# Mutating a minibinder against an SsgA family cell division regulator

A phenylalanine on a helix near the target's C-terminus stands out at this site, with side chains from both the sheet and the helix of a 64-residue minibinder gathered around it. The target is an SsgA family sporulation and cell division regulator from Streptosporangiaceae.

Target sequence: MRTREITRGITLWPTDEPNFPLAAVISYRLDDPYAVRLAFVRGRTETVVYGFARALLAVGMNDPAGECDVLVAPHEEVDDYLVLTVRPEHGYPFAVYAQREHLQDFLDESFGLVPWGREHEHLGDLDDEISAFFREVAS

Starting binder: SLEILEAAREVDEYGNVSYDIRFRFEGREYRAFAYPANLEAEIESEEGNPSPETVRAIVQELAQ

Modelled complex:
Amino acid sequence: MRTREITRGITLWPTDEPNFPLAAVISYRLDDPYAVRLAFVRGRTETVVYGFARALLAVGMNDPAGECDVLVAPHEEVDDYLVLTVRPEHGYPFAVYAQREHLQDFLDESFGLVPWGREHEHLGDLDDEISAFFREVAS
Amino acid sequence: SLEILEAAREVDEYGNVSYDIRFRFEGREYRAFAYPANLEAEIESEEGNPSPETVRAIVQELAQ
Repeated sequence: MRTREITRGITLWPTDEPNFPLAAVISYRLDDPYAVRLAFVRGRTETVVYGFARALLAVGMNDPAGECDVLVAPHEEVDDYLVLTVRPEHGYPFAVYAQREHLQDFLDESFGLVPWGREHEHLGDLDDEISAFFREVAS
Repeated sequence: SLEILEAAREVDEYGNVSYDIRFRFEGREYRAFAYPANLEAEIESEEGNPSPETVRAIVQELAQ
């Protein structure tokens, strides 16, 4: 079966406790072409999962990007790192360092699956999507 | 009797798709926001909140 998902294990370092690295998995699915999924893991269990736009990650590689709940930015001093900040629904923002090369490789692999700017081609025709949505609402 | 004037697909910072639709229905202009992730829609007009009966009619027309 042809895979419709790209998955990478990555290491993240909390900015306030960088000597306690976190294991995470970042993934991209063909059937959800605008989003990436970042899951923090302990052993084989996903403990916390964040979904955010692939475009936000891509822009954030070079310029701070995002709003309220998710921010991606280059590290101000060390080119090899990015800073990812997430705001949980309850609690304070949480920031981690991530290696630029690993996220760039992930993005490049995702762009091989669905090029940036062509995500809509994997969703269908706009008119049909609107009709289908309201048909479901009407039922 | 429903005419779509403009429609767009929007993507939020979470990667969720939504739709922003401007349309005319029985001579009046409306705007609808559709959120497939929650199966929710908001319908508004410049002349105040449409009645539940009007909303149901609009939903049926858009479903076609």

Structures and outcomes here are computed, not measured, with each binding change reflecting how a predictive model rates the variant's interface.

That phenylalanine is target F134. It shares a largely nonpolar surface with target L126, I130 and F133, bordered by the acidic D127 and E129. Elsewhere, binder loop residues 13 and 14 reach target A53, E67 and D69. Each step mutates the incumbent, the best design so far, and is compared with it.

## Step 1: R9G and I21A

With R9G and I21A, predicted affinity for the target decreases sharply. In the incumbent, R9 on the binder's first strand rests against target Y34 and L126, hydrogen bonds to the G124 backbone and forms a salt bridge with E129. Binder I21, on the second strand, covers target I130 and F134. The variant cannot be placed reliably, and either truncation could be responsible.

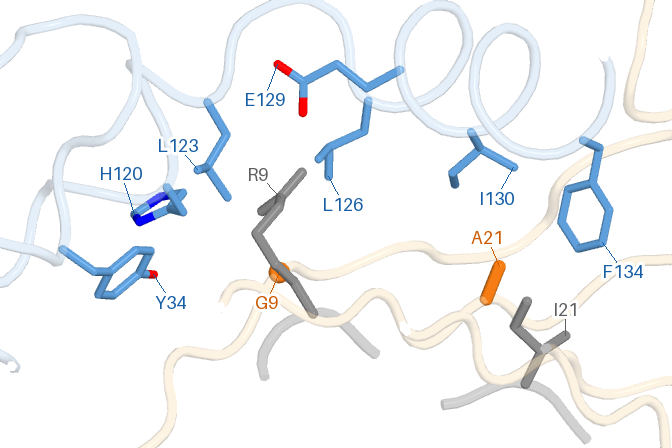
Binder mutations R9G and I21A near target Y34, L126, E129, I130 and F134, with old side chains in gray, new ones in orange and target residues in blue. The close-ups each come from a single predicted structure, whose polar contacts are dashed; the description keeps to bonds found in a majority of the models.

## Step 2: D12G and I21V

Modelled binding deteriorates after D12G and I21V. Binder D12 only grazes target A53, while valine at 21 offers one carbon less to target I130 and F134. Poorer nonpolar contact or a more flexible first strand might explain the loss, but no dependable bound structure emerges to separate them.

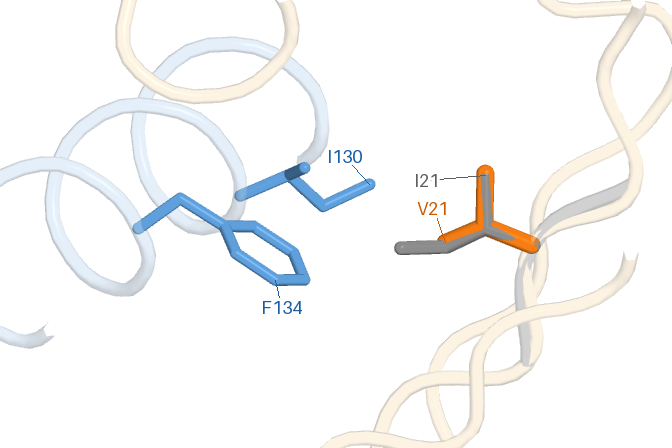
I21V beside target I130 and F134, overlaid on the earlier design's pose.

## Step 3: R9D and E40F

The R9D and E40F variant is predicted to underperform the incumbent. Aspartate replaces the positive partner of target E129 with a short, negative side chain, which could repel it. Binder E40, on the fourth strand, has only marginal contact with target F133 to begin with. The variant's placement is uncertain, and neither mutation is isolated.

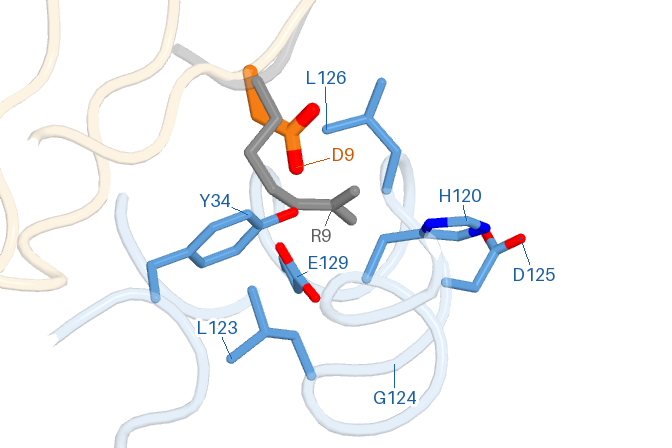
R9D near target Y34, G124, L126 and E129, superimposed on the earlier pose.

## Step 4: Y14D and A63E

For the Y14D and A63E variant, computed affinity falls. Binder Y14 lies against target D69 and hydrogen bonds to it, so aspartate would bring like charges together. Binder A63, near the helix end, contacts target F134 and R135, with a backbone hydrogen bond to the latter. Glutamate may be too large or polar there, though the model finds no convincing arrangement to examine.

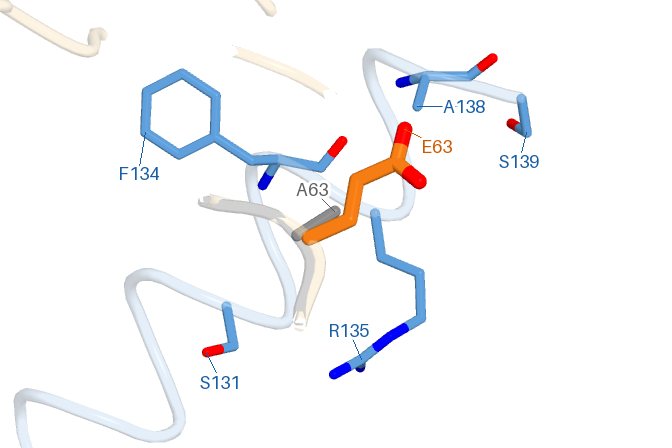
A63E near target S131, F134, R135 and A138, overlaid on the earlier pose.

## Step 5: L62M and A63E

The predicted interaction suffers with L62M and A63E. Binder L62 also leans on target F134, and methionine is a more flexible substitute. Again the binding mode is unresolved. A63E appears in both this loss and the previous one, which casts suspicion on it without isolating it.

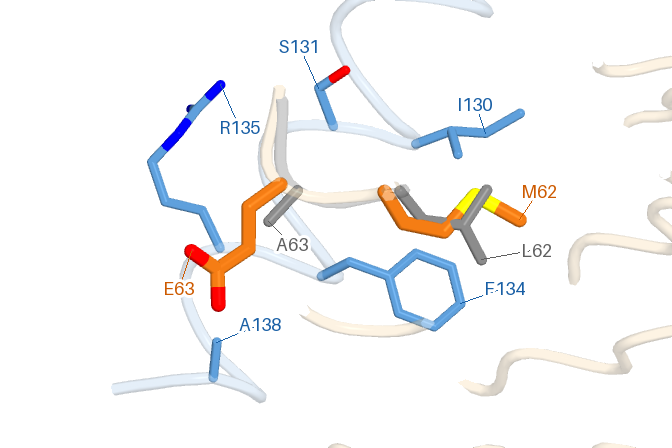
L62M and A63E near target I130, F134 and R135, superimposed on the earlier pose.

## Step 6: A7S and E13V

Following A7S and E13V, predicted affinity increases greatly. Binder position 7, on the first strand, skims target L126 and I130 as alanine, and also D127 as serine. At binder position 13, valine gives up glutamate's hydrogen bonds to the backbone of target E67 and D69, but keeps the contact with E67 and the backbone pairing with A53. Binder Y14 gains contact with target V70.

Removing a negative charge from an acidic neighborhood plausibly helps, although the credit belongs to the pair. Both mutations enter the incumbent.

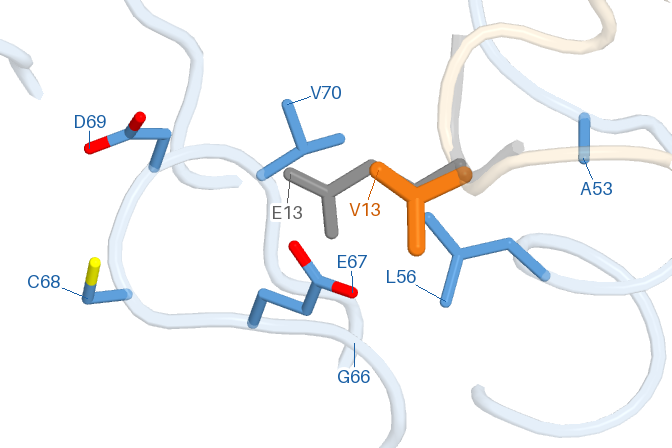
E13V among target A53, E67, D69 and V70.

## Step 7: Y14A and E40Q

Modelled binding weakens after Y14A and E40Q. Alanine retains binder Y14's backbone hydrogen bond with target F52 but loses its contact with V70. Binder position 40 stays at the fringe of target F133, and binder Q64 gains a backbone hydrogen bond to target S131. The missing ring is the likelier cause, though it is not tested separately, and the incumbent stays.

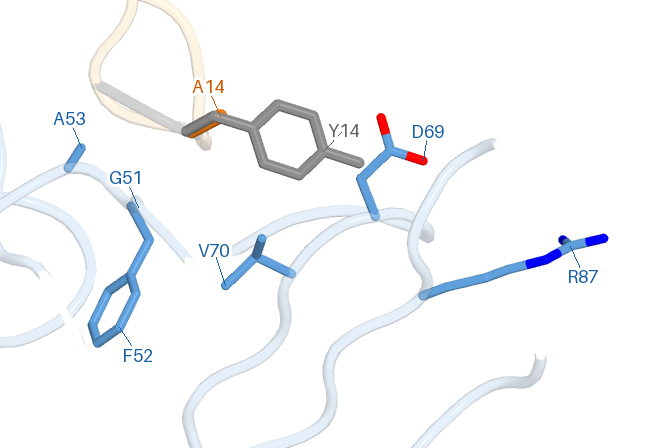
Y14A beside target F52, D69 and V70.

## Step 8: L39G

The L39G variant outperforms the incumbent in the prediction. Leucine on the binder's fourth strand sits against target F133, E136 and V137, whereas glycine only brushes F133 and V137. Reduced contact does not readily explain a gain; perhaps the leucine crowds the target helix. L39G is carried forward.

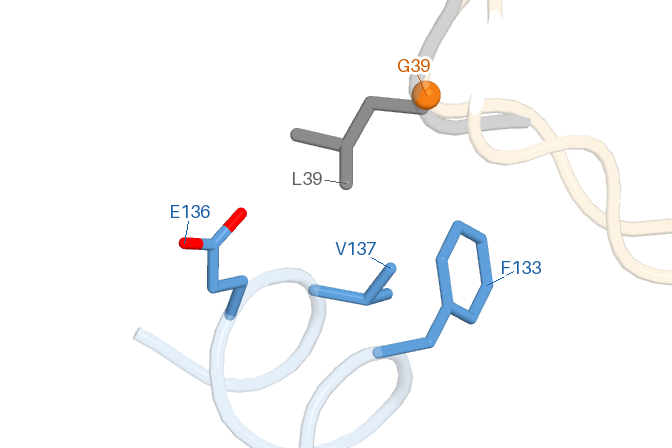
L39G facing target F133, E136 and V137.

## Step 9: V13G

For the V13G variant, predicted affinity falls steeply. Glycine keeps the backbone pairing with target A53 and adds a backbone hydrogen bond to E67, but valine's side-chain contact with E67 disappears, as does binder Y14's contact with target V70. This single mutation suggests that valine supplies useful bulk and may steady the loop for its neighbor.

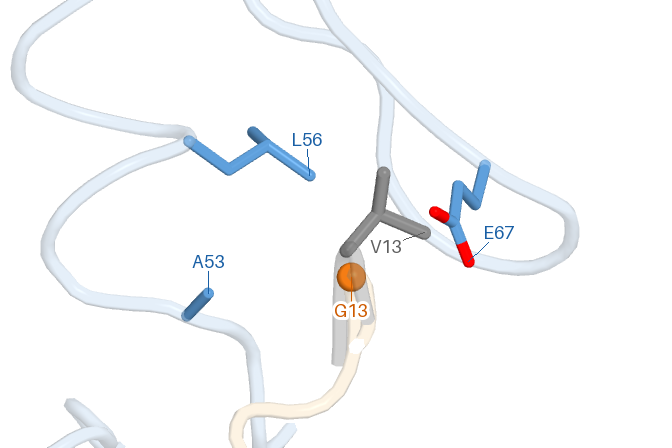
V13G near target A53, L56 and E67.

## Step 10: Y14D and Y19L

The computed interaction suffers badly with Y14D and Y19L. Binder D14 has a backbone hydrogen bond with target F52, but loses tyrosine's contacts with D69 and V70 and puts its own negative charge near D69. On the binder's second strand, L19 still meets target E129 and I130, without tyrosine's L126 contact or hydrogen bond to E129. Binder V13 also comes away from target E67. Charge repulsion is a plausible contributor, though its share is unknown.

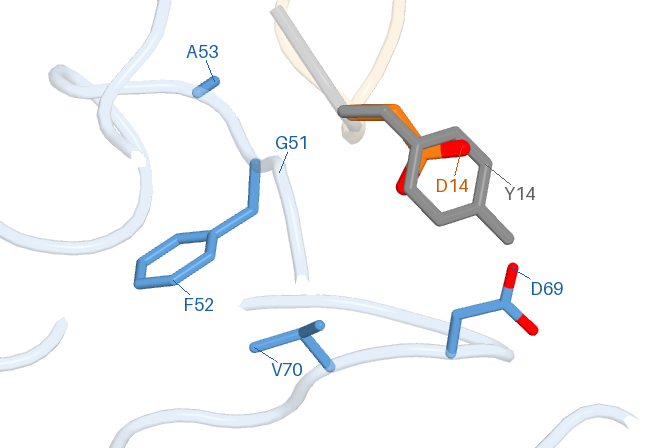
Y14D beside target F52, D69 and V70.

## Step 11: G15Y and Y19I

With G15Y and Y19I, predicted affinity decreases sharply. Binder G15 opens the second strand, lightly touching target D32, Y34, A35, F52 and A53, so a tyrosine may have no room. Isoleucine at 19 cannot make the side-chain hydrogen bond to target E129. Without a trustworthy complex, both effects remain conjecture.

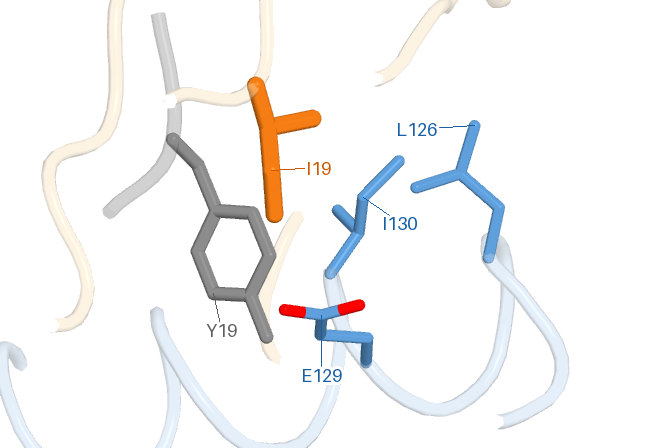
Y19I near target L126, E129 and I130.

## Step 12: I4K and Y14H

Modelled binding improves after I4K and Y14H. On the binder's first strand, I4 has no persistent target contact, while lysine forms a salt bridge with target D127. Histidine at 14 gives up the V70 contact and the hydrogen bond to D69, but still lies against D69 and hydrogen bonds to the backbone of target G51 and F52. Binder S7 also settles onto target L126. Charge pairing and a compact polar ring could each help, and both mutations join the incumbent.

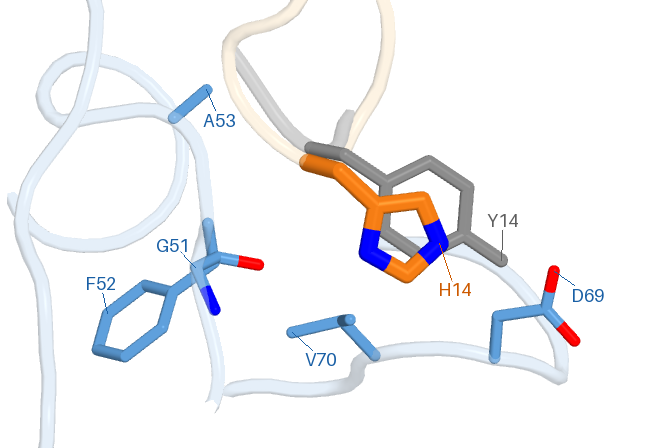
Y14H among target G51, F52, D69 and V70.

## Step 13: R9M and P36A

The R9M and P36A variant is predicted to underperform the incumbent by a wide margin. Binder R9 here contacts target L123 and L126, the G124 backbone and E129; uncharged methionine exchanges all this for contact with target Y34. In a binder loop, A36 scarcely reaches target F133, which proline covers.

Binder V17 also loses target Y34, and binder Y19 its hydrogen bond to E129. New contacts from binder H14 to target V70 and from binder V59 to target V137 evidently do not compensate.

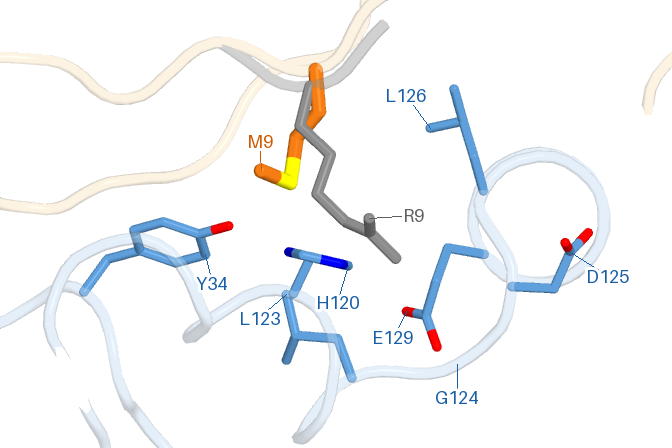
R9M near target Y34, L123, G124, L126 and E129.

## Step 14: Y19A

For the Y19A variant, computed affinity stays about level. Alanine keeps contact with target I130 but loses L126 and E129, hydrogen bond included. Binder S7 leaves target L126 and binder L62 loses a backbone hydrogen bond to target S131, while binder V59 gains target V137.

Despite its contacts, tyrosine appears dispensable. That points toward Y14D and G15Y in steps 10 and 11, although leucine or isoleucine at 19 could carry costs of their own. The incumbent keeps Y19.

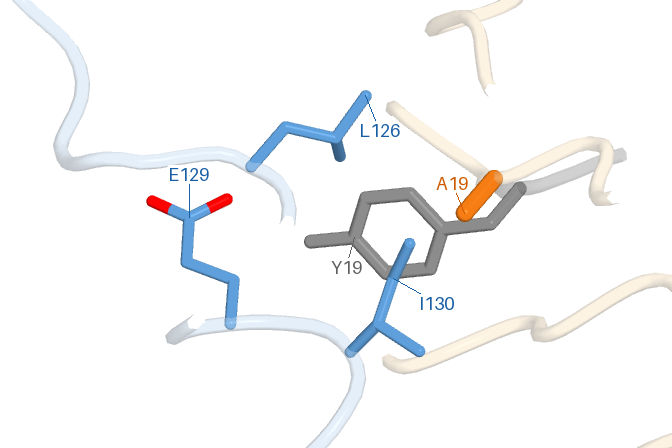
Y19A facing target L126, E129 and I130.

## Step 15: R9K and Y19F

The predicted interaction suffers severely with R9K and Y19F, and no reliable complex emerges. Lysine keeps arginine's charge without its guanidinium group, and phenylalanine lacks the hydroxyl for bonding to target E129. Since alanine is tolerated at binder position 19, R9K is the stronger suspect.

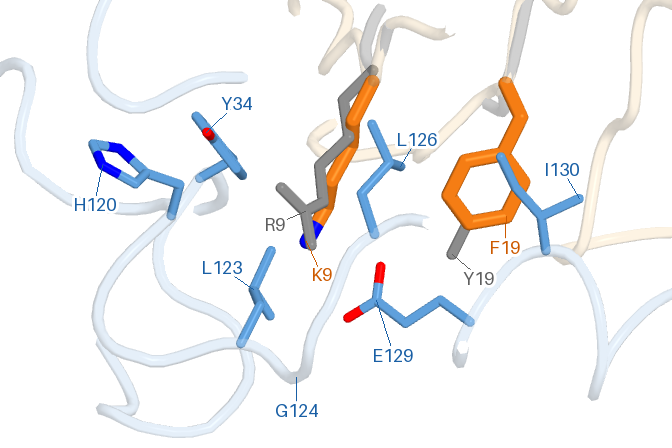
R9K and Y19F near target G124, L126, E129 and I130, overlaid on the earlier pose.

## Step 16: V59N and L62A

Following V59N and L62A, predicted affinity decreases steeply. On the binder helix, V59 fits against target F134 and A138, whereas polar asparagine only grazes F134. Alanine at 62 still touches F134 but lacks the backbone hydrogen bond to target S131. Binder A34 and A63 lose F134 too, and binder S7 loses target L126. Together, the mutations appear to loosen the nonpolar cluster around F134.

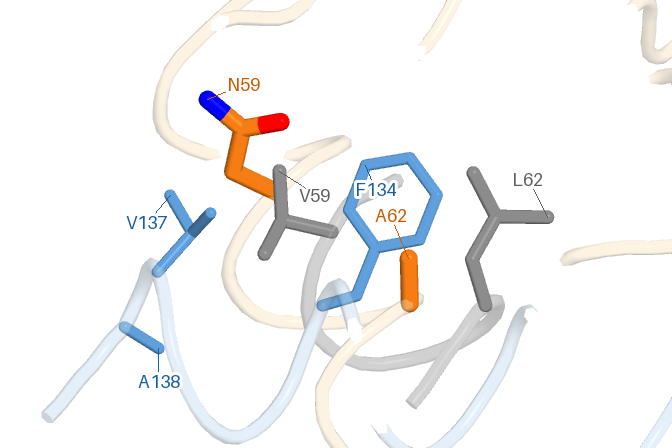
V59N and L62A beside target F134, V137 and A138.

## Step 17: D20N and A34L

Modelled binding deteriorates after D20N and A34L. Binder position 20 makes no lasting target contact as either residue. On the binder's third strand, leucine at 34 keeps alanine's contacts with target F133 and F134 and adds I130, but binder A41 loses F134. The larger side chain may wedge the surfaces apart, though an indirect effect of D20N cannot be excluded.

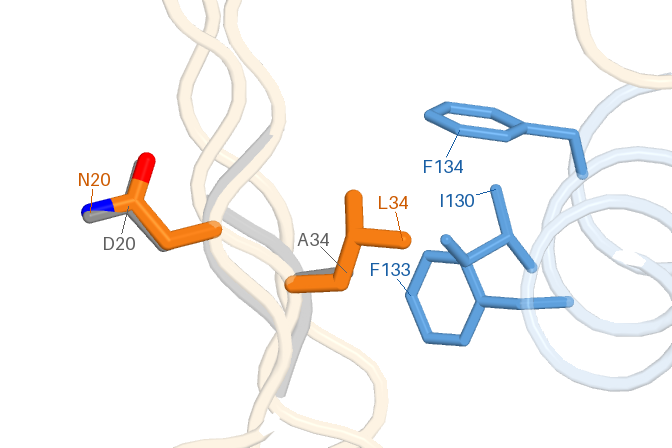
D20N and A34L, with target I130, F133 and F134.

## Step 18: P36F

The P36F variant falls far short of the incumbent in the prediction. Phenylalanine contacts target F133 just as proline does, while binder A41 loses its contact with F133. That modest change hardly accounts for so large a drop. Proline's compact, rigid ring may be needed to shape the loop and let the adjoining strand approach.

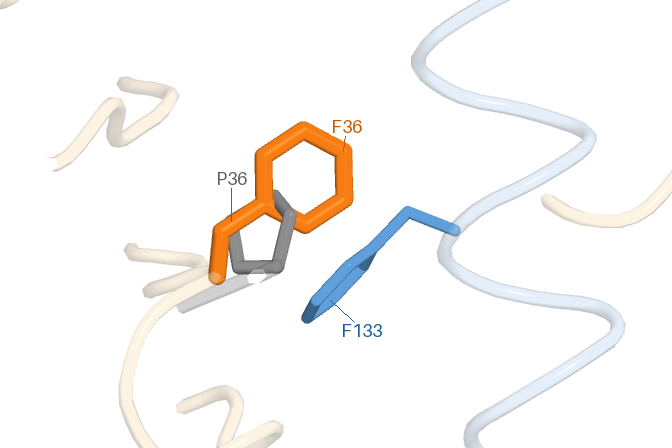
P36F against target F133.

## Step 19: R9K

For the R9K variant, predicted affinity falls sharply, and the binder cannot be placed with confidence. This isolates position 9: positive charge alone is insufficient. Arginine's longer reach and broad guanidinium group probably let it engage target E129 and the G124 backbone together while lying against L123 and L126. That reading also fits the losses in variants carrying glycine, aspartate or methionine here.

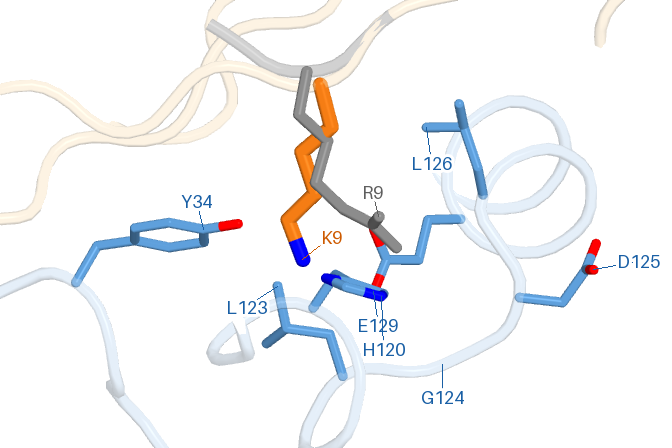
R9K near target L123, G124, L126 and E129, superimposed on the earlier pose.

## What the predictions favor

The best design is the incumbent from step 12, carrying I4K, A7S, E13V, Y14H and L39G. Its interface is confidently modelled, and its predicted binding is far better than that of the starting binder.

Final binder: SLEKLESAREVDVHGNVSYDIRFRFEGREYRAFAYPANGEAEIESEEGNPSPETVRAIVQELAQ

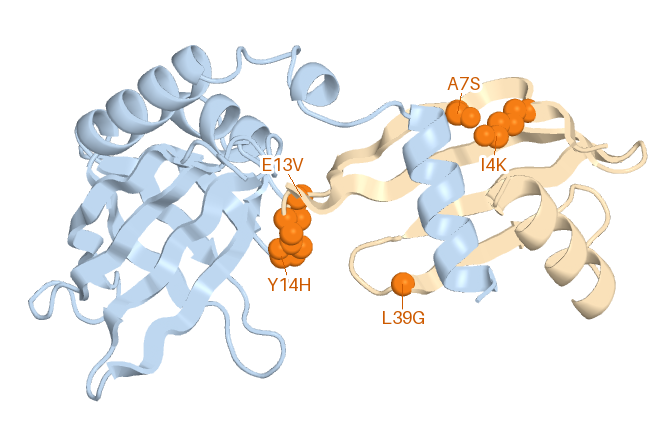
The whole final complex, with the target in pale blue, the binder in pale orange and side chains that differ from the start as orange spheres.

Along the target's acidic edge, the predictions favor arginine at binder position 9, paired with target E129 and the G124 backbone; even lysine is a poor substitute. Lysine at binder position 4 suits target D127, and serine at 7 sits by L126, though each arrives only as part of a pair. Binder Y19 can shrink to alanine with little predicted change.

Near target A53, E67 and D69, they favor valine at binder position 13 and a ring at 14, with histidine in the best design. Glycine at 13 is disfavored, as are, on evidence from paired mutations, acidic residues at 13 or 14 and bulk at 15.

Around target I130, F133 and F134, they favor nonpolar side chains of closely matched size: binder I21, A34, P36, A41, V59, L62 and A63, with glycine preferred to leucine at 39. The clearest thing to avoid on this face is phenylalanine at binder position 36. Paired mutations also caution against enlarging binder A34, trimming I21 or L62, and putting polar side chains at 59 or 63.